Biochemist: Our target is a HEPN domain-containing protein: MDNLTIEDLENLSKQRLKDAEVLYAAGRYDGAFYICGYAVELALKKKICITLGWDGYPGRGKGSEKYKSFKTHKFEDLLHFSGVEKKINKQFLSEWSIVMKWDPEIRYSSKKQTDGDAENLINSAKILLKCL

The starting binder is an antibody Fv, numbered sequentially along each chain: VH: EVQLQQSGPELVQPGASVKISCKTSGYDFAIYVIHWVKQSHGKSLEWIGGIIPIYGIASYKQSFKDKATLTVDKSSSTAYMELNSLTSEDSAVYYCATLTYAYWGQGTLVTVSA VL: DILLTQSPAILSVSPGERVSFSCRASQSVIDYLHWFQQRINGSPRLLIEYATMLESGIPSRFSGSGSGTDFTLTINSVESEDIADYYCQQTNYPPPTFGSGTKLEIK

Here is the predicted structure of the unmutated complex.
């Protein structure tokens, strides 16, 4: 399977949010923070598919070279393509400002996330996923 | 400020092709989807497809996949729609729209006369 | 494709009256429902985004309400420049679809 469907993206997004909540409850704040960002990313990719009329988001594999920029984790780019930028900026700016600091490169960082960092990201992601 | 200026009306014969332009200004052309919409006389609006200008990636409603081709010229901030194999059912006003349908072109009337 | 049913097809009112336009979706579109005005010989004009968000530059007499499947556009005091066709659009399911429209006439 080369593409994630809209249904796949929605289901995976919900699963990553649940994973983050489990990790948070277990005191695994770095892991909770890291996984939670993917919940938001997957929801944004779902919205991109809806806006473009795609059945699914381009996956990994041969023949996906021209879609390399669509494999980005940069939330600013994803929001621009999503068609919901105005809604997010007008109604959810505070939640967005918290989640847009997330970067998958934190998996290489020695900086530890506090329980407050993970909680803020999870709470903001929960709110955003309801509108995405 | 934001402006979408479409090419003028077209009167064409059945079987011909037509290419409609949509020249944009006043915003970042590259990063916002350009949508194309059909409005037949006395009927509602119908989405044809959309294109992301920075990548030139287009998508189409299924009924328009073999009818319409969307392209862009980034250097001139212009989007194009080509309609092929025209029939009288293609007679309509065609619009471009962007910034999540906040801005629309003035429309291009295409008339296919038998 | 998501069907948007607008009713009535024609609304005929006097200046200053309150008028409401109905749009019903064939399945839930959450709040991804938008309203457009189209005057004769004009392009569509975005009035309301996401069921309730008034677009910049649109007079405050316009408002939107609803969620899920049932949506309403309201003009609380109709003016002569409001003579137009009104369309709803959903963007929750591809392809985006439009309603059949409601024509507003002034008596």
């Amino acid at each position: 399977m080369d593409n994630l469907t809209i249904e796949d993206l929605e289901n995976l997004s919900k699963q990553r949010l649940k994973d983050a909540e489990v990790l948070y409850a277990a005191g695994r704040y770095d892991g909770a923070f890291y996984i939670c960002g993917y919940a938001v990313e997957l929801a944004l990719k779902k919205k991109i598919c809806i806006t473009l009329g795609w059945d699914g988001y381009p996956g990994r594999g041969k023949g996906s070279e021209k879609y390399k920029s669509f494999k980005t984790h940069k939330f600013e780019d994803l929001l621009h393509f999503s068609g919901v930028e105005k809604k997010i900026n007008k109604q959810f700016l505070s939640e967005w400002s918290i989640v847009m600091k997330w970067d998958p490169e934190i998996r290489y960082s020695s900086k530890k996330q506090t329980d407050g960092d993970a909680e803020n990201l999870i709470n903001s992601a929960k709110i955003l996923l309801k509108c995405l | 400020e934001v402006q979408l200026q479409q090419s003028g009306p077209e009167l064409v014969q059945p079987g011909a092709s037509v290419k409609i332009s949509c020249k944009t200004s006043g915003y970042d052309f590259a990063i916002y989807v350009i949508h194309w919409v059909k409005q037949s006389h006395g009927k509602s609006l119908e989405w044809i497809g959309g294109i992301i200008p920075i990548y030139g990636i287009a998508s189409y409603k299924q009924s328009f996949k073999d009818k319409a081709t969307l392209t862009v010229d980034k250097s001139s901030s212009t989007a194009y729609m080509e309609l092929n194999s025209l029939t009288s059912e293609d007679s309509a006003v065609y619009y471009c729209a962007t910034l999540t349908y906040a801005y629309w072109g003035q429309g291009t009337l295409v008339t296919v006369s038998a | 494709d998501i069907l948007l049913t607008q009713s009535p097809a024609i609304l005929s009112v006097s200046p200053g009256e309150r008028v409401s336009f109905s749009c019903r979706a064939s399945q839930s579109v959450i709040d991804y429902l938008h309203w457009f005005q189209q005057r004769i010989n004009g392009s569509p004009r975005l009035l309301i985004e996401y069921a309730t968000m008034l677009e910049s530059g649109i007079p405050s007499r316009f408002s939107g309400s609803g969620s899920g499947t049932d949506f309403t556009l309201t003009i609380n005091s109709v003016e002569s420049e409001d003579i137009a066709d009104y369309y709803c659009q959903q963007t929750n399911y591809p392809p985006p679809t439009f309603g059949s429209g409601t024509k507003l006439e002034i008596k």

How does it sit?

Structural biologist: The structures and binding effects here are model predictions, so experiments might show something different. Heavy-chain I52, Y55 and I57 cover a hydrophobic patch formed by target L52, W54, Y67, F70 and F81. Light-chain D31, E49 and E55 form salt bridges with target K86 or K87, while light-chain Y32 and Y50 hydrogen-bond to the target's backbone. This design is our first template.

Biochemist: Could heavy-chain I31N with L99I weaken the interaction?

Structural biologist: Unlikely; predicted binding stays similar, so we keep the template. Heavy-chain 31 rests against target H80 as either isoleucine or polar asparagine. Heavy-chain 99 goes from no steady contact to merely grazing target K86.

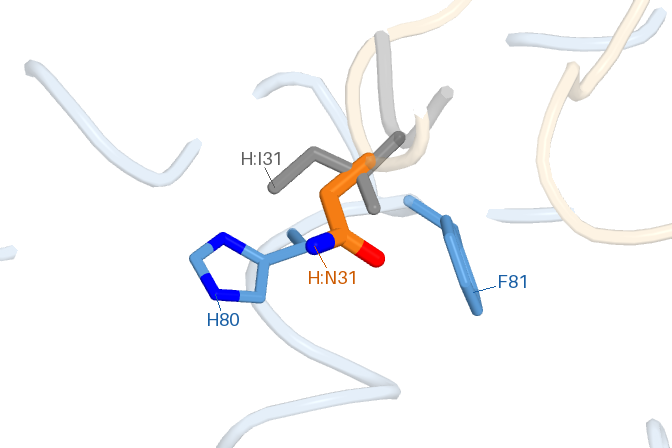
Heavy-chain I31N beside target H80 and F81, with the old side chain gray, the new one orange and target residues blue. Dashes in these pictures mark polar contacts in a single prediction; the text goes by what most predictions agree on, which may be fewer bonds.

Biochemist: Does light-chain Y32F with M53T help or hurt?

Structural biologist: It hurts, by prediction. Light-chain Y32 hydrogen-bonds to target K47 and the C131 backbone, and light-chain M53 lies against target K87, K90 and Q91. Removing the hydroxyl while shortening the methionine may cost this template too much, but the mutant cannot be placed reliably.

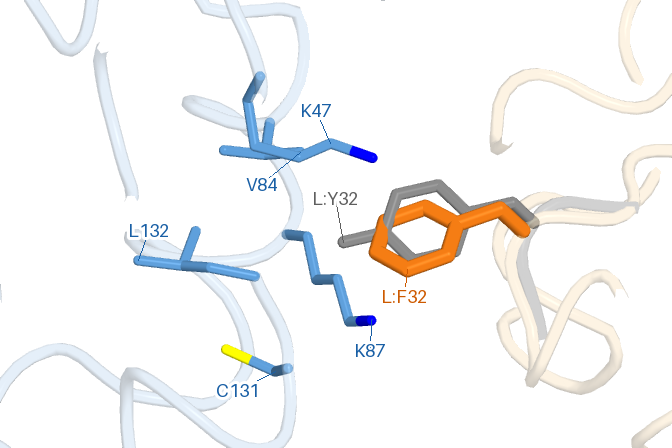
Light-chain Y32F with target K47, V84, K87 and C131.

Biochemist: Tell me plainly whether heavy-chain T100R with light-chain Y50D and Y93R helps or harms binding.

Structural biologist: It harms predicted binding greatly. Light-chain Y50 hydrogen-bonds to the target's G83 backbone and leans on its K87, whereas heavy-chain T100 and light-chain Y93 only brush target G83 and I50, respectively. Losing that ring or adding arginines near a lysine-rich surface could be responsible; the new arrangement is uncertain.

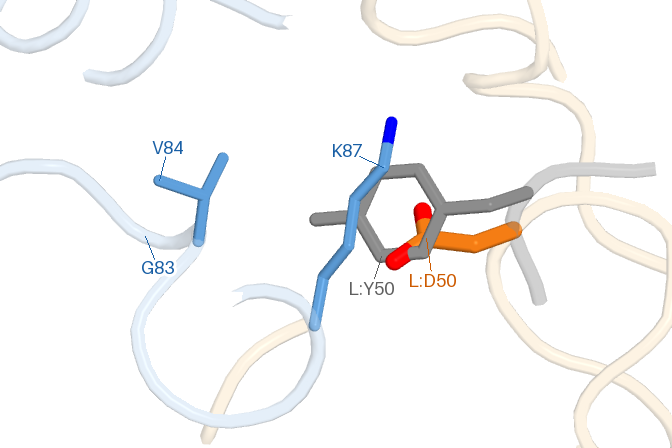
Light-chain Y50D with target G83, V84 and K87.

Biochemist: Could heavy-chain Y55F with light-chain D31L and Y32L weaken the interaction?

Structural biologist: Yes, a large loss is predicted, with no dependable pose. Heavy-chain Y55 sits against target S69, F70 and F81, and phenylalanine keeps its ring. The light-chain leucines, however, cannot supply the salt bridge to target K87 or the hydrogen bonds to target K47 and C131, which may explain the loss.

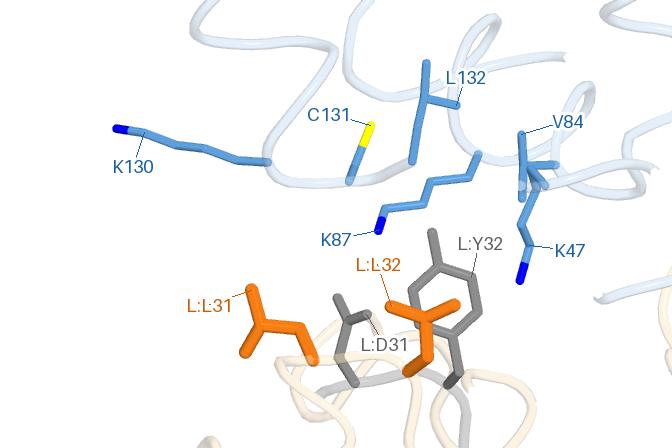
Light-chain Y32L and D31L with target K47, V84, K87 and C131.

Biochemist: Do light-chain Y32Q and Y50K help or hurt?

Structural biologist: They are expected to hurt badly. Both tyrosines combine packing with backbone hydrogen bonds. Their flexible replacements may fit less well, and the new lysine might repel target K87, though the mutant's contacts are unresolved.

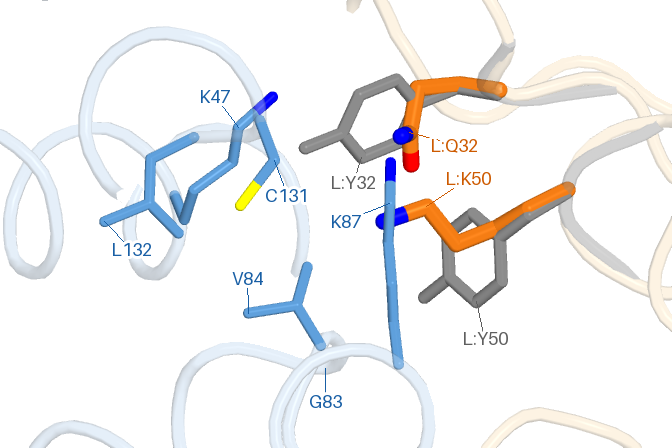
Light-chain Y50K and Y32Q laid onto the template's pose, near target K47, G83, K87 and C131.

Biochemist: Plainly, does heavy-chain T100D with light-chain M53T help or harm?

Structural biologist: Neither, really, in the prediction, so the template stands. The aspartate settles against target G83, which threonine only brushes. Light-chain T53 trades methionine's broad packing for a hydrogen bond to target Q91, and light-chain E49 stops packing against target K86. Gains and losses may cancel.

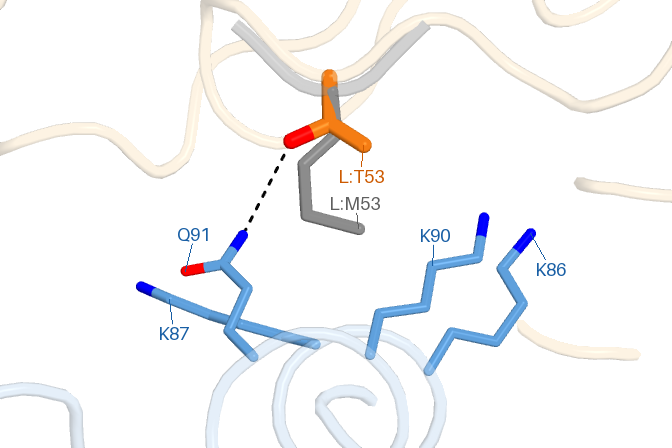
Light-chain M53T with target K86, K87, K90 and Q91.

Biochemist: Could heavy-chain I31T with S59T weaken the interaction?

Structural biologist: Yes, it likely weakens it, according to the model. Heavy-chain I31 touches target H80, and heavy-chain S59 hydrogen-bonds to the target's L52 backbone. An extra methyl might crowd that bond, but without a trustworthy pose neither edit can be blamed.

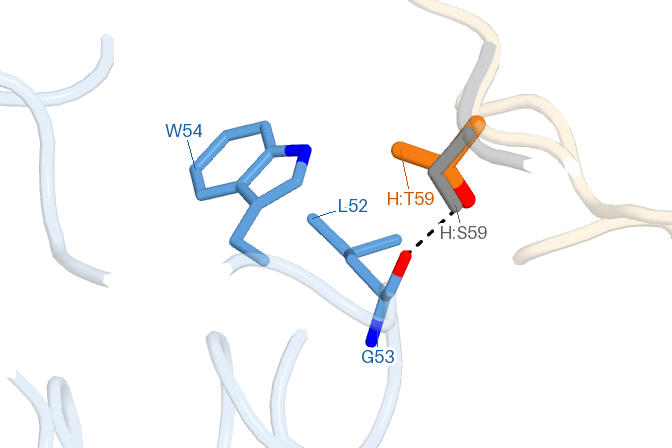
Heavy-chain S59T with target L52, G53 and W54.

Biochemist: Does heavy-chain I57M with A102Q help or hurt?

Structural biologist: Neither, as computed. Methionine covers target W54, Y67 and F70 just as isoleucine does, suggesting that either hydrophobic side chain serves. Glutamine turns a faint contact with target K86 into a hydrogen bond, without evident benefit. Neither edit is kept.

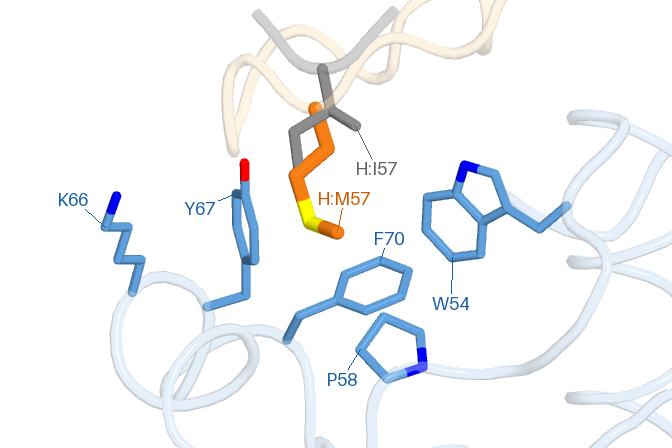
Heavy-chain I57M with target W54, Y67 and F70.

Biochemist: Tell me whether heavy-chain T100E with light-chain M53T helps or harms.

Structural biologist: It helps predicted binding, and this mutant becomes the template. Where threonine hardly reaches target G83, glutamate lies along target G83 to K86 and hydrogen-bonds to the backbone of V84, E85 and K86. A helix begins there, and its exposed amides probably welcome a carboxylate despite the like charge of target E85.

Light-chain T53 only skims target Q91, but light-chain E49 and E55 gain salt bridges to target K90, and heavy-chain Y55 bonds to the target's S69 backbone. The earlier aspartate mutant also carries light-chain M53T, so glutamate's extra reach seems to make the difference.

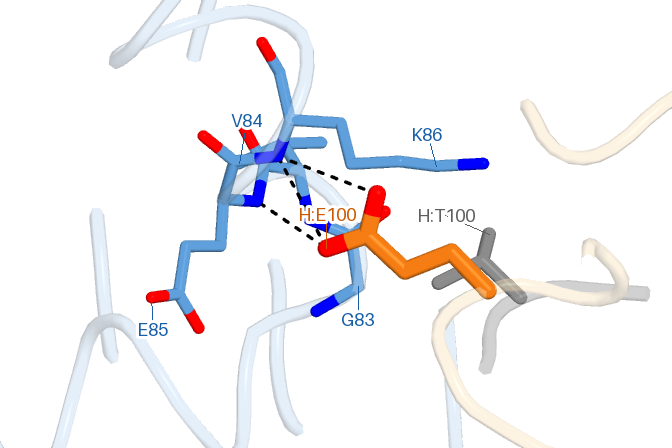
Heavy-chain T100E with target G83, V84, E85 and K86.

Biochemist: Could heavy-chain A30M with light-chain I30R and Y32F weaken the interaction?

Structural biologist: Unlikely; it is predicted to strengthen it, and all three edits join the template. Light-chain 30, previously without steady contact, now hydrogen-bonds to the backbone of target K130 and L132 at the C-terminus, although target K46 and K47 are close. Light-chain F32 loses the tyrosine's hydrogen bonds but stays against target K47. Heavy-chain 30 has no lasting contact either way. The arginine plausibly compensates for the missing hydroxyl, but no mutant isolates it.

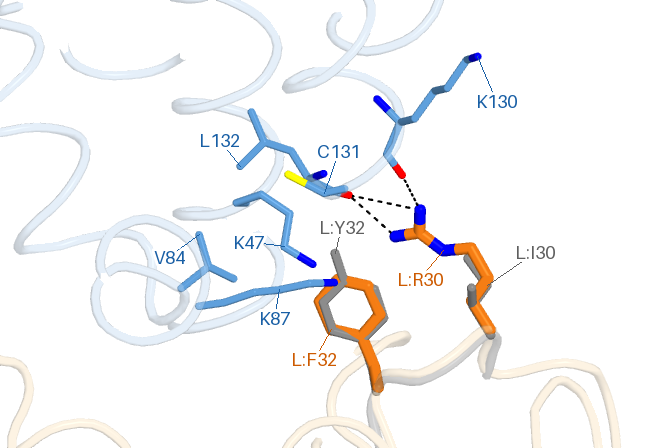
Light-chain Y32F and I30R with target K47, K130, C131 and L132.

Biochemist: Do heavy-chain I52R, I57E and L99N help or hurt?

Structural biologist: They hurt severely in the model, which finds no convincing placement. Heavy-chain I52 covers target L52, F70 and F81, and heavy-chain I57 covers target W54, Y67 and F70, so burying charges there is probably costly. Heavy-chain L99 bonds to target K86 through its own backbone, and its share is unclear.

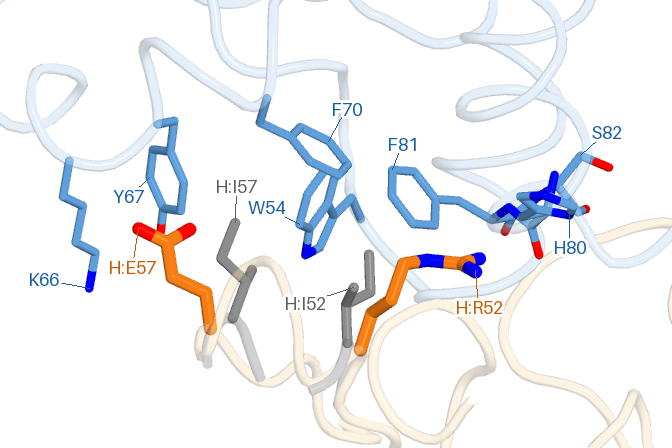
Heavy-chain I52R and I57E laid onto the template's pose, near target W54, Y67, F70 and F81.

Biochemist: Plainly, does heavy-chain E100Y with light-chain R30F help or harm?

Structural biologist: It harms, and the predicted loss is large. The glutamate grips the target's backbone at V84 to K86, and the arginine at K130 and L132. Aromatic rings presumably cannot reproduce those hydrogen bonds, although how this mutant sits is uncertain.

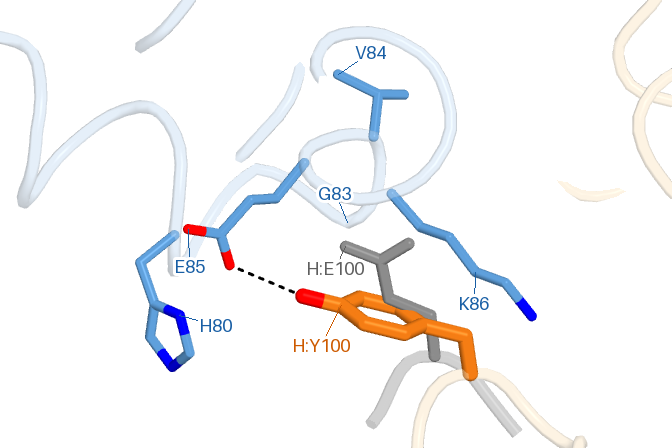
Heavy-chain E100Y with target H80 and G83 to K86.

Biochemist: Could heavy-chain E100Y weaken the interaction when paired with light-chain Y93I instead?

Structural biologist: Yes, weaker binding is expected, so the template stays. The new tyrosine still packs against the target, bonding to its H80 backbone and E85, but glutamate's backbone bonds are gone. Heavy-chain Y32 also loses target E85, and heavy-chain L99 its bond to target K86. Light-chain 93 only grazes target I50 either way, so the heavy-chain edit is the likelier cause.

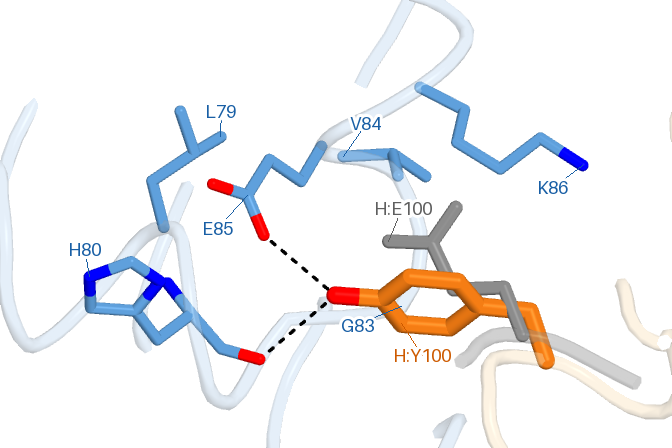
Heavy-chain E100Y with target L79, H80 and G83 to K86.

Biochemist: Does heavy-chain I31N with light-chain P96A help or hurt?

Structural biologist: It helps, by prediction, and both enter the template. Heavy-chain 31 stays against target H80, which gains a hydrogen bond from heavy-chain Y32. Light-chain 96 makes no steady contact before or after. Heavy-chain I31N brings no gain in its earlier pairing, and the contacts do not settle which edit matters here.

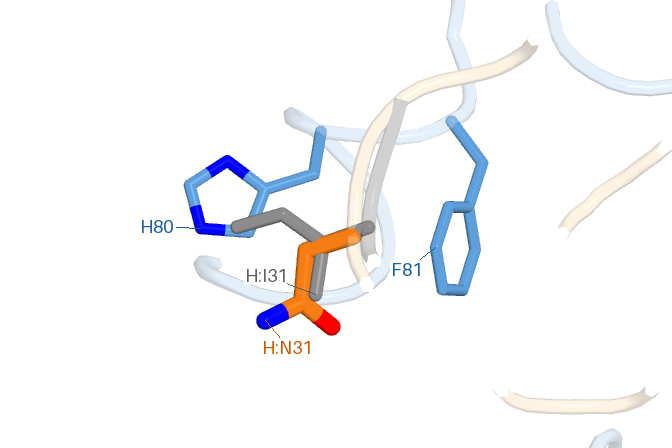
Heavy-chain I31N with target H80 and F81.

Biochemist: Tell me plainly whether heavy-chain D28N with G56D helps or harms.

Structural biologist: Neither, really; computed binding is about the same, and the template is unchanged. Neither position engages the target steadily, before or after.

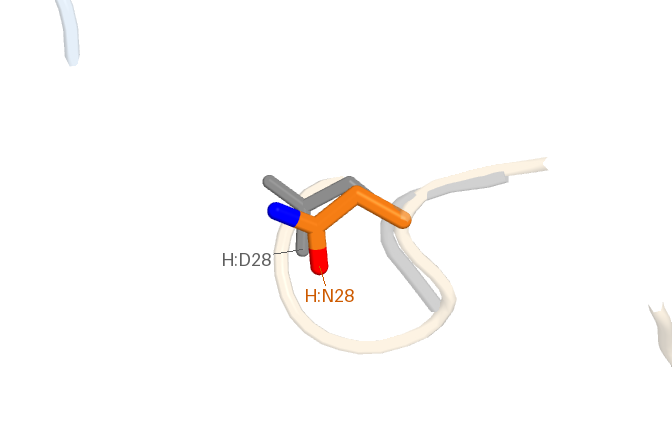
Heavy-chain D28N, with no target residue close enough to draw.

Biochemist: Which design comes out best overall?

Structural biologist: The one carrying heavy-chain A30M, I31N and T100E with light-chain I30R, Y32F, M53T and P96A. It is predicted to bind far better than the start, with moderate confidence in its interface. Its sequence is: VH: EVQLQQSGPELVQPGASVKISCKTSGYDFMNYVIHWVKQSHGKSLEWIGGIIPIYGIASYKQSFKDKATLTVDKSSSTAYMELNSLTSEDSAVYYCATLEYAYWGQGTLVTVSA VL: DILLTQSPAILSVSPGERVSFSCRASQSVRDFLHWFQQRINGSPRLLIEYATTLESGIPSRFSGSGSGTDFTLTINSVESEDIADYYCQQTNYPPATFGSGTKLEIK

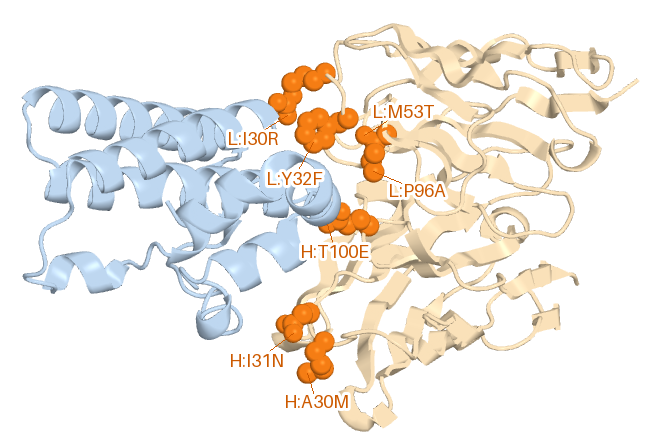
The final complex, with the target pale blue, the binder pale orange and side chains that differ from the start as orange spheres.

Biochemist: So what does this target want from a binder?

Structural biologist: The predictions favor side chains that reach its exposed backbone: glutamate at heavy-chain 100 for target V84 to K86 and, less certainly, arginine at light-chain 30 for the target's C-terminus. They favor hydrophobic residues at heavy-chain 52, 55 and 57 over the patch around target F70. The best design also keeps light-chain Y50, an aromatic ring at light-chain 32, and acids at light-chain 31, 49 and 55 facing target K86, K87 and K90.

They disfavor charges on the hydrophobic patch, tyrosine or arginine at heavy-chain 100, and removing the rings at light-chain 32 and 50, though each of those warnings comes from combined edits.